Nanobody designs against a TPR repeat-containing protein

The target is a TPR repeat-containing protein from unclassified candidate division NC10.

Target sequence: MSTRDQYYHQGLAHFARRESDQAIAAFTRAIELDESYADAYLALAQSYDQKGMIDDAITTIKRAIALNPKEPLYHTSLSVLYRKKGMIPEAEAEMAQAMALQRGS

Starting nanobody, numbered sequentially along the chain: EVQLVESGGGLVQPGGSLRLSCVGSGRNFDDYVLGWYRQAPGQEPEFLARIDSGGSTLYADSVKGRFTISRDLAKSTVYLQMDYLKPEDTAVYYCNAFNRMTFTFAWGQGTQVTVSS

Computed backbone of the complex, before any changes:
């Protein structure tokens, strides 16, 4: 198991316990080791969301989408964040994209 | 949404073996990524192993070749077979279930493993 994966899993353990600052630190270390680690950007975004830092979460999940635009989970995650900000048309567009990708488009 | 209960911990001598079990309750147990972590006092939680919904496994380097994760979906159970145990394996062991679709976790209460002469 790679060192980036070790930090990613350490971050998940902290996230699950709602230790958001420690989760952010661990996911950031995973990204420092591999800036193309799309799932670590998702996990970092979720940790920002756990702290109520919605704008940082949106910025971060968009990096995951840039790295892997065909991953439906990244689009559903962005949709949820847009809804939290009251950005309903944007949220609906992302959810539609996620559903299309889940069907293999 | 899933509840997890670990069992099988205890006191074992160095070089010994132990099999941990984790029984899940709730819907769609087979949709989860199932895993094991451990934590000793004053240390960061340590990932040990996971088995994804397709059955693919991943192991931490510290336990690779000594620990084996497996599951029985009919019994909603994930296992950790631990062989060649060392004093540094002493920790509370936690199973977890990760729902990747909702980015949510279930986490057990833990079971103590003590490796000592």
């Amino acid at each position: 198991m790679s060192t980036r994966d070790q930090y990613y899993h350490q971050g998940l353990a902290h996230f699950a316990r709602r230790e958001s600052d420690q989760a952010i630190a661990a996911f950031t270390r995973a990204i420092e080791l591999d800036e193309s680690y799309a799932d670590a950007y998702l996990a970092l975004a979720q940790s920002y969301d756990q702290k109520g830092m919605i704008d940082d979460a949106i910025t971060t999940i968009k990096r995951a989408i840039a790295l892997n635009p065909k991953e439906p989970l990244y689009h559903t995650s962005l949709s949820v964040l847009y809804r939290k900000k009251g950005m309903i048309p944007e949220a609906e567009a992302e959810m539609a994209q996620a559903m299309a990708l889940q069907r293999g488009s | 949404e899933v509840q997890l209960v670990e069992s099988g911990g205890g006191l074992v001598q160095p070089g010994g073996s132990l099999r941990l079990s984790c029984v899940g309750s709730g819907r769609n147990f087979d949709d989860y990524v199932l895993g094991w972590y451990r934590q000793a006092p004053g240390q960061e939680p340590e990932f040990l192993a996971r088995i994804d919904s397709g059955g693919s496994t991943l192991y931490a380097d510290s336990v690779k070749g000594r620990f084996t994760i497996s599951r029985d979906l009919a019994k909603s159970t994930v296992y950790l077979q631990m062989d060649y145990l060392k004093p540094e394996d002493t920790a509370v062991y936690y199973c977890n279930a990760f729902n990747r679709m909702t980015f949510t976790f279930a986490w057990g209460q833990g079971t103590q493993v003590t490796v000592s002469s």

All structures and binding effects here are model predictions, and experiments might show something different.

1. Q: Say we engineer methionine in place of Arg100 and tryptophan in place of Phe105, both in the binder's CDR3. Is the prediction a gain, a loss or no real change in binding? A: A large loss, with no reliable bound pose. In the starting design, Arg100 forms salt bridges with the target's Asp39 and Glu71 and rests on its Leu73, while Phe105 lies against the target's Leu12, Phe15 and Ala16. Methionine has no charge to offer the acids, and tryptophan may be too bulky for that spot. Either edit could be responsible, and the starting design remains the incumbent.

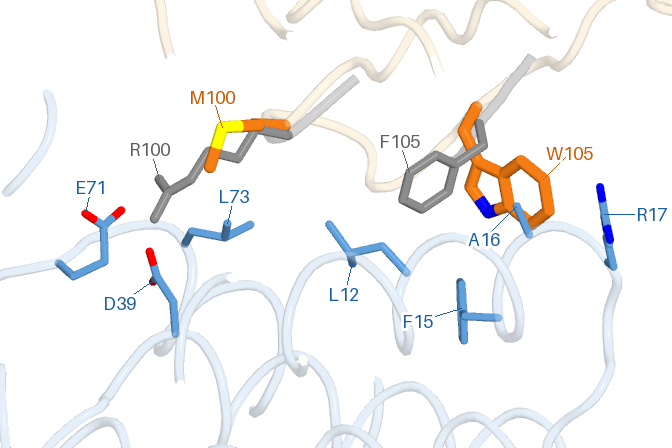
Tryptophan 105 and methionine 100, overlaid on the earlier pose near the target's Leu12, Phe15, Asp39 and Glu71, with old side chains gray, new ones orange and target residues blue. The close-ups each come from a single predicted structure, whose polar contacts are dashed; the text counts only contacts that most of the models share.

2. Q: In which direction does leucine in place of both Arg100 and Phe105 push predicted binding? A: Sharply downward, and the binder finds no convincing placement. Leucine cannot pair with the target's Asp39 or Glu71. At 105 it keeps the hydrophobic character but replaces a flat ring with a shorter, branched chain. The two effects cannot be separated, and neither edit is kept.

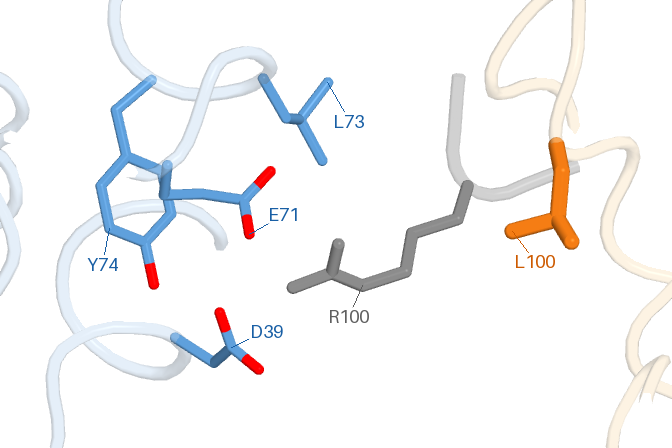
Leucine in place of Arg100, overlaid on the earlier pose beside the target's Asp39, Glu71 and Leu73.

3. Q: Does the design with leucine in place of both Phe103 and Phe105 lose predicted affinity? A: Yes, a great deal, and its pose is uncertain. The incumbent's Phe103, also in CDR3, nestles among the target's Leu12, Phe15, Leu42, Ala43 and Gln46. Arg100 is untouched this time, so its charge alone is not enough. Shrinking both rings probably leaves this largely nonpolar surface poorly covered.

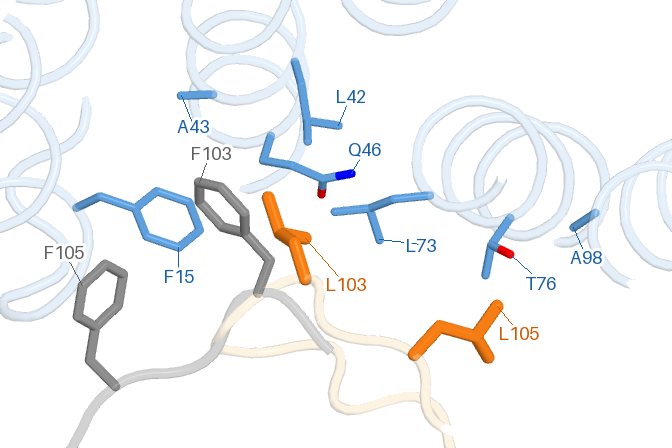
Leucines in place of Phe103 and Phe105, shown with the target's Phe15, Leu42, Gln46 and Leu73.

4. Q: What does tryptophan in place of Phe103 do to the modelled interaction? A: It tightens the interaction. Trp103 meets the same target residues as the phenylalanine: Leu12, Phe15, Leu42, Ala43 and Gln46. With no new partner, the likely explanation is that the larger indole ring fills this hollow between helices more completely. The edit stands alone and so earns the credit, and this design becomes the incumbent.

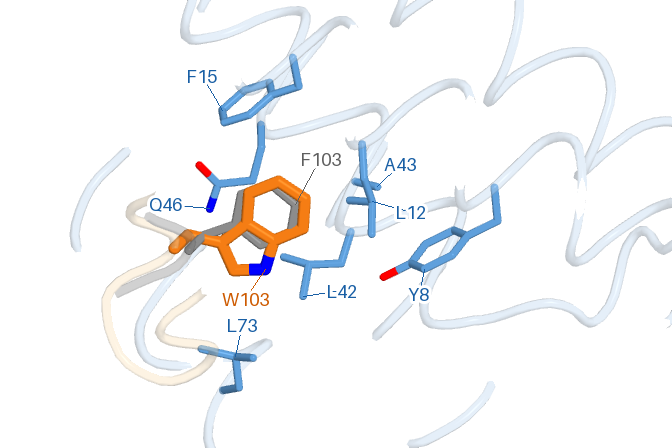
Tryptophan in place of Phe103, among the target's Leu12, Phe15, Leu42, Ala43 and Gln46.

5. Q: Is association predicted to suffer with serine in place of Asp30 and phenylalanine in place of Trp103? A: Yes, it weakens. Position 30, in CDR1, makes no lasting contact with the target as either residue. Phe103 keeps the target's Phe15, Leu42, Ala43 and Gln46, but here falls short of Leu12. Since this reverses the previous edit, the smaller ring is the likelier cause. Trp103 stays.

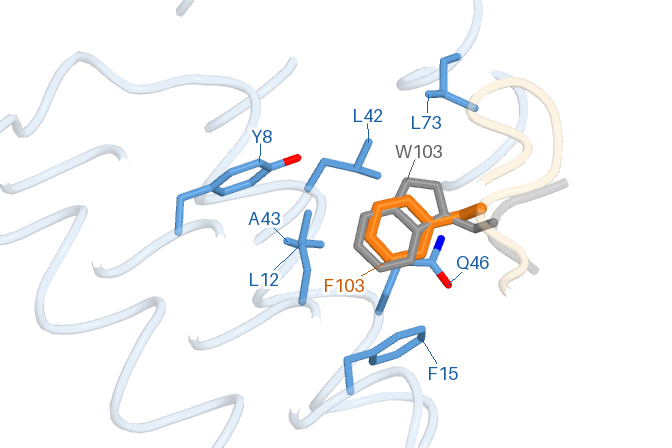
Phenylalanine in place of Trp103, with the target's Leu12, Phe15, Leu42 and Gln46.

6. Q: Suppose we put isoleucine in place of Leu58 and leucine in place of Arg100. Should we expect a gain, a loss or no real change? A: A large predicted loss, with no trustworthy pose. The incumbent's Leu58, in CDR2, leans on the target's Met1, and its Arg100 pairs with the target's Asp39. Removing a charge is a more drastic change than moving a branch along a side chain, so suspicion falls on position 100, though this pair cannot prove it.

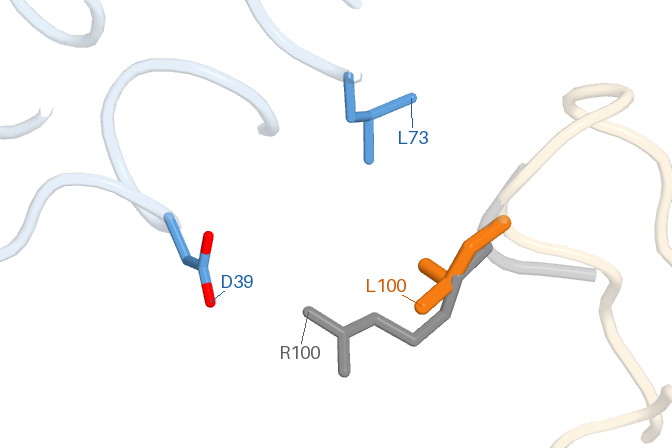
Leucine in place of Arg100, overlaid on the earlier pose near the target's Asp39 and Leu73.

7. Q: Which way does computed binding move with phenylalanine in place of Leu58 and tyrosine in place of Phe105? A: Far downward, and the complex no longer takes a dependable shape. Tyrosine brings a hydroxyl to the target's Leu12, Phe15 and Ala16, whose side chains cannot hydrogen-bond with it. The new ring at 58 might also crowd the target's Met1. Both explanations are plausible, and the incumbent stands.

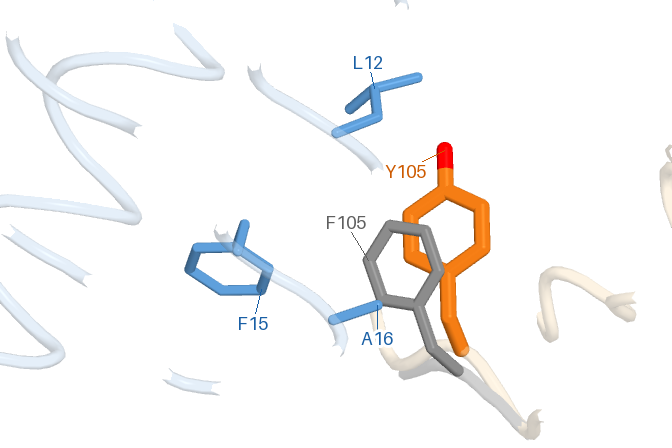
Tyrosine in place of Phe105, overlaid on the earlier pose by the target's Leu12, Phe15 and Ala16.

8. Q: Does the binder lose predicted affinity with glutamine in place of Trp103 and isoleucine in place of Phe105? A: Yes, heavily, and no pose is well supported. Both original rings lie against the target's Leu12 and Phe15. Glutamine is polar and much slimmer than tryptophan, while isoleucine carries its bulk close to the backbone. Together they probably strip away much of the hydrophobic packing.

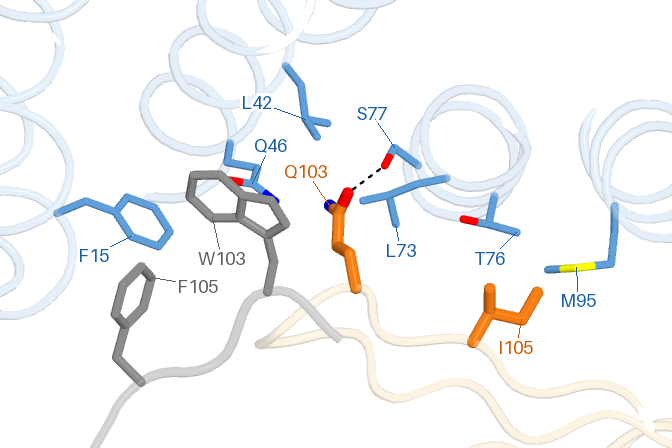
Glutamine in place of Trp103 and isoleucine in place of Phe105, shown with the target's Phe15, Leu42, Gln46 and Leu73.

9. Q: What do leucine in place of Arg50 and histidine in place of Tyr59 do to the predicted interaction? A: They loosen it. Before and after, these CDR2 positions only graze the target, 50 at His9 and 59 at Met1. The visible change is elsewhere: the binder's framework Tyr37 loses its hydrogen bond to the backbone of the target's His9. One or both edits may subtly shift how the binder sits, and neither is kept.

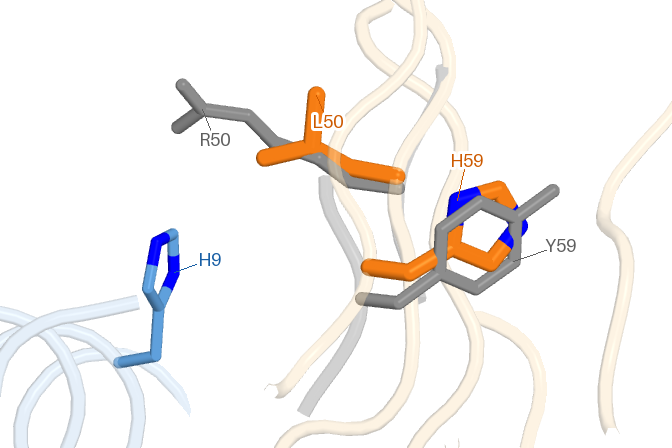
Leucine in place of Arg50 and histidine in place of Tyr59, with the target's His9.

10. Q: Do alanine in place of Asn96 and proline in place of Phe105 disrupt the modelled association? A: Yes, severely, leaving the binder's position unresolved. Asn96, at the base of CDR3, only brushes the target's Ala16, whereas Phe105 covers Leu12, Phe15 and Ala16. Proline removes the aromatic ring and constrains the backbone, so it could cost both packing and loop shape. The alanine may contribute too.

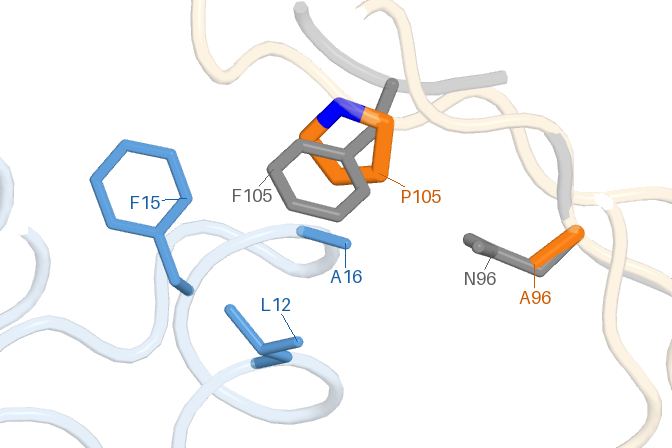
Proline in place of Phe105 and alanine in place of Asn96, overlaid on the earlier pose with the target's Leu12, Phe15 and Ala16.

11. Q: Say we introduce asparagine in place of Met101 and phenylalanine in place of Trp103. Gain, loss or no real change in predicted binding? A: Loss. CDR3 position 101 skims the target's Leu73 with either side chain. Phe103 again misses the target's Leu12 while keeping its other partners. The resemblance to design 5 points toward the smaller ring, although it does not clear the asparagine.

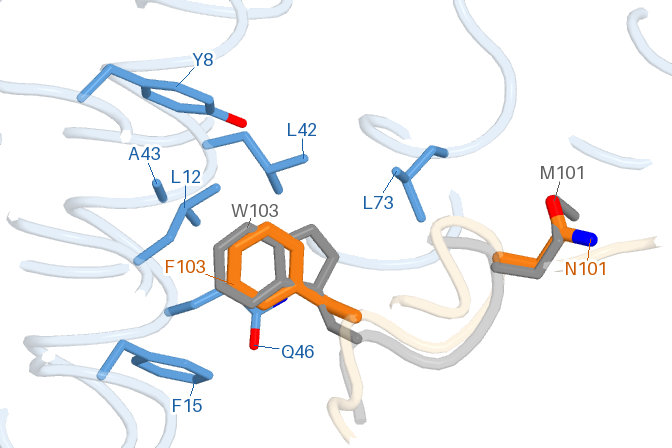
Phenylalanine in place of Trp103 and asparagine in place of Met101, with the target's Leu12, Phe15, Leu42 and Leu73.

12. Q: In which direction does alanine in place of Phe105 push predicted binding? A: Steeply downward, with no settled pose. A methyl group can hardly cover the target's Leu12, Phe15 and Ala16 as the ring does. Here position 105 is edited alone, so we can conclude that the modelled complex depends on a substantial side chain there.

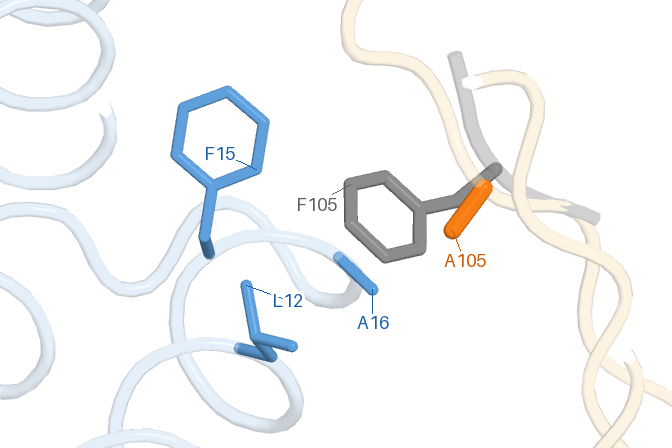
Alanine in place of Phe105, overlaid on the earlier pose facing the target's Leu12, Phe15 and Ala16.

13. Q: Is affinity expected to fall with phenylalanine in place of Leu58 and leucine in place of Phe105? A: Yes, a long way, and the docking is again unreliable. The edits disturb packing on the target's Met1 and on its Leu12, Phe15 and Ala16. Leu105 has now fared badly with several different companion edits, which suggests that hydrophobicity alone is insufficient. Phe58 also appears in design 7, however, so it remains a suspect.

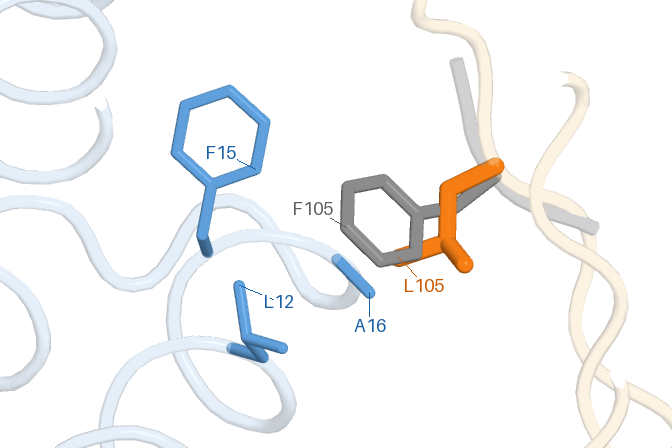
Leucine in place of Phe105, overlaid on the earlier pose next to the target's Leu12, Phe15 and Ala16.

14. Q: What does methionine in place of Leu58 do to the computed interaction? A: Nothing notable; the interaction holds. Met58 rests on the target's Met1 just as the leucine does. That residue sits in a loop at the end of the chain, where either nonpolar side chain seems adequate. The incumbent keeps Leu58.

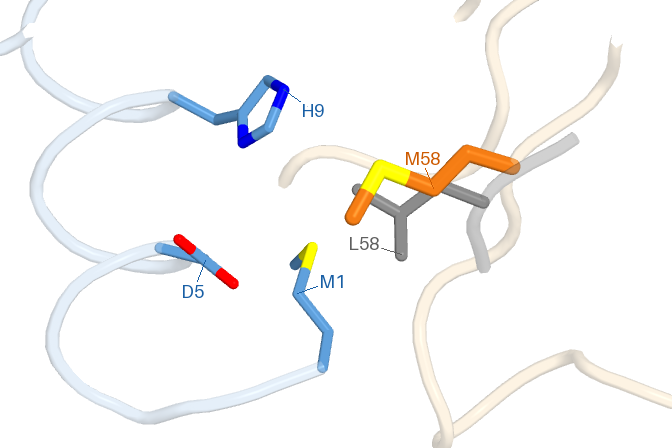
Methionine in place of Leu58, with the target's Met1, Asp5 and His9.

15. Q: Does tyrosine in place of Trp103 disrupt the predicted association? A: Yes, association is weaker. Tyr103 still touches the target's Phe15, Leu42, Ala43 and Gln46, but gives up Leu12 and gains no hydrogen bond in return. This isolated edit supports the idea that the hollow prefers tryptophan's broad double ring to a single one.

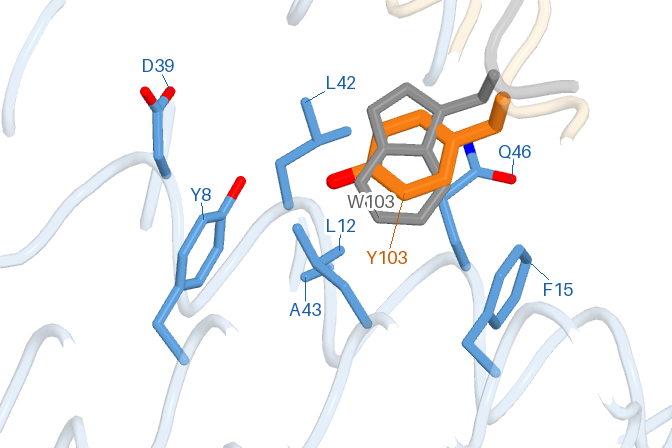
Tyrosine in place of Trp103, with the target's Leu12, Phe15, Leu42, Ala43 and Gln46.

16. Q: Suppose we engineer tyrosine in place of Arg50 and glutamine in place of Met101. Does predicted binding gain, lose or stay put? A: It gains. Arg50 only grazes the target's His9, and Tyr50 has no consistent contact in this design. Gln101 skims the target's Leu73 much as the methionine does. The contacts do not explain the improvement, and neither edit can be credited alone. Both pass into the new incumbent.

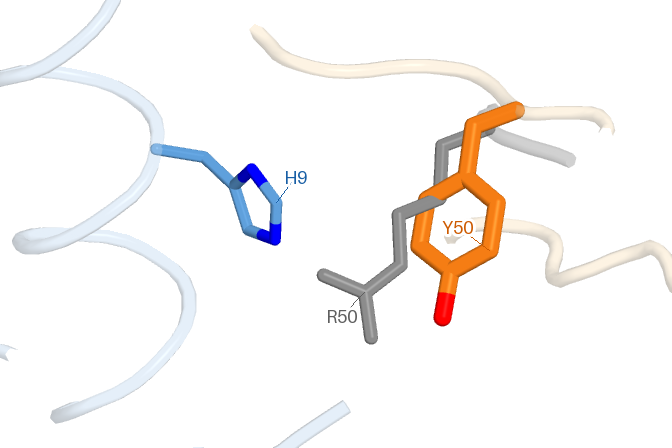
Tyrosine in place of Arg50, with the target's His9.

17. Q: In which direction do tryptophan in place of Phe98 and methionine in place of Phe105 push modelled binding? A: Upward. Phe98, in CDR3, has no stable contact, but Trp98 reaches the target's Leu12. Met105 retains the target's Leu12, Phe15 and Ala16, while the binder's Arg100 stops packing on the target's Leu73. So position 105 need not be aromatic, at least alongside Trp98. Long, unbranched methionine may mould itself to the patch in a way the other replacements cannot. The edits are carried forward together, and their separate contributions are unknown.

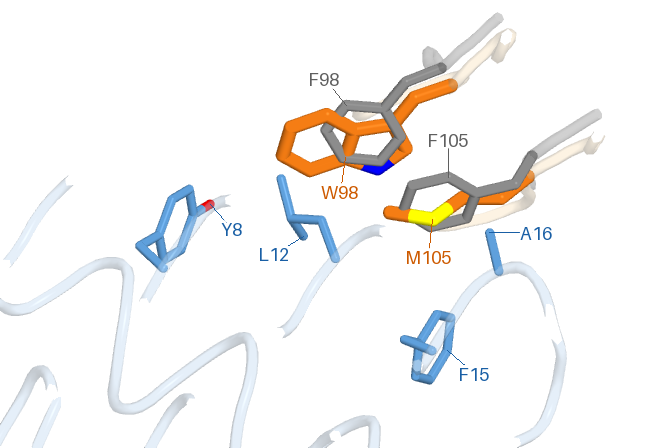
Methionine in place of Phe105 and tryptophan in place of Phe98, with the target's Tyr8, Leu12, Phe15 and Ala16.

18. Q: Does the design with serine in place of Asp30 lose predicted affinity? A: No, affinity is about preserved. Neither side chain engages the target steadily, which strengthens the case that Phe103 causes the loss in design 5. The incumbent keeps Asp30.

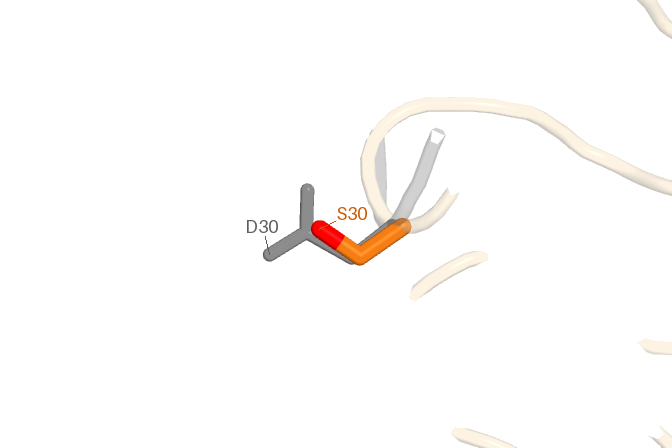
Serine in place of Asp30, with no target residue close enough to be drawn.

The best overall is design 17, which carries Tyr50, Trp98, Gln101, Trp103 and Met105. It has a confidently modelled interface and is predicted to bind far better than the starting nanobody.

Final sequence: EVQLVESGGGLVQPGGSLRLSCVGSGRNFDDYVLGWYRQAPGQEPEFLAYIDSGGSTLYADSVKGRFTISRDLAKSTVYLQMDYLKPEDTAVYYCNAWNRQTWTMAWGQGTQVTVSS

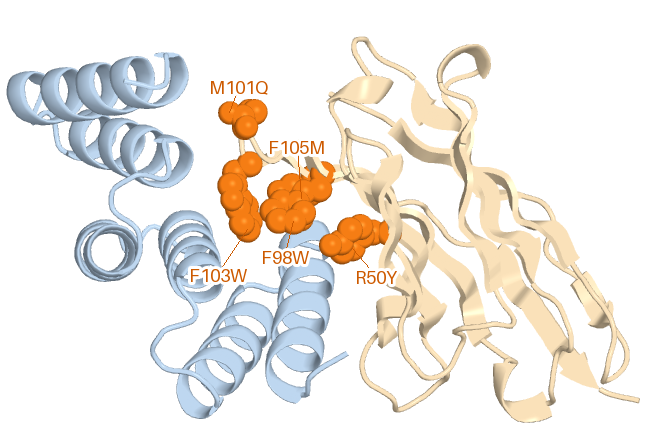
The whole final complex, with the target pale blue, the binder pale orange and the side chains that differ from the start as orange spheres.

What does this target want from a binder? The predictions favor close hydrophobic packing by CDR3 around the target's Leu12 and Phe15. At binder position 103 they favor tryptophan, which also reaches the target's Leu42, Ala43 and Gln46; phenylalanine and tyrosine do less well. At 105 they favor a nonpolar side chain that fits over the target's Leu12, Phe15 and Ala16: phenylalanine, or methionine together with Trp98. They argue against alanine there. Designs with leucine, isoleucine, proline, tyrosine or tryptophan at 105 also fare very badly, though always alongside another edit.

The binder's framework supplies much of the remaining modelled interface. Tyr37 and Asp61 hydrogen-bond to the target's backbone at His9 and Met1, Gln39 to its Arg17, and Glu44 to its His14. Pro45, Phe47 and Trp107 add packing along the target's first helix. These positions are never edited, so their importance is inferred from their contacts.

The predictions also favor Tyr50, which lies against the target's His9 in the final model, paired with Gln101, and they disfavor Leu50 paired with His59. Serine at 30 and methionine at 58 are tolerated. Keeping Arg100 is the cautious choice, since every design that replaces it fares very badly, but it is never edited alone and its salt bridges are not among the final contacts.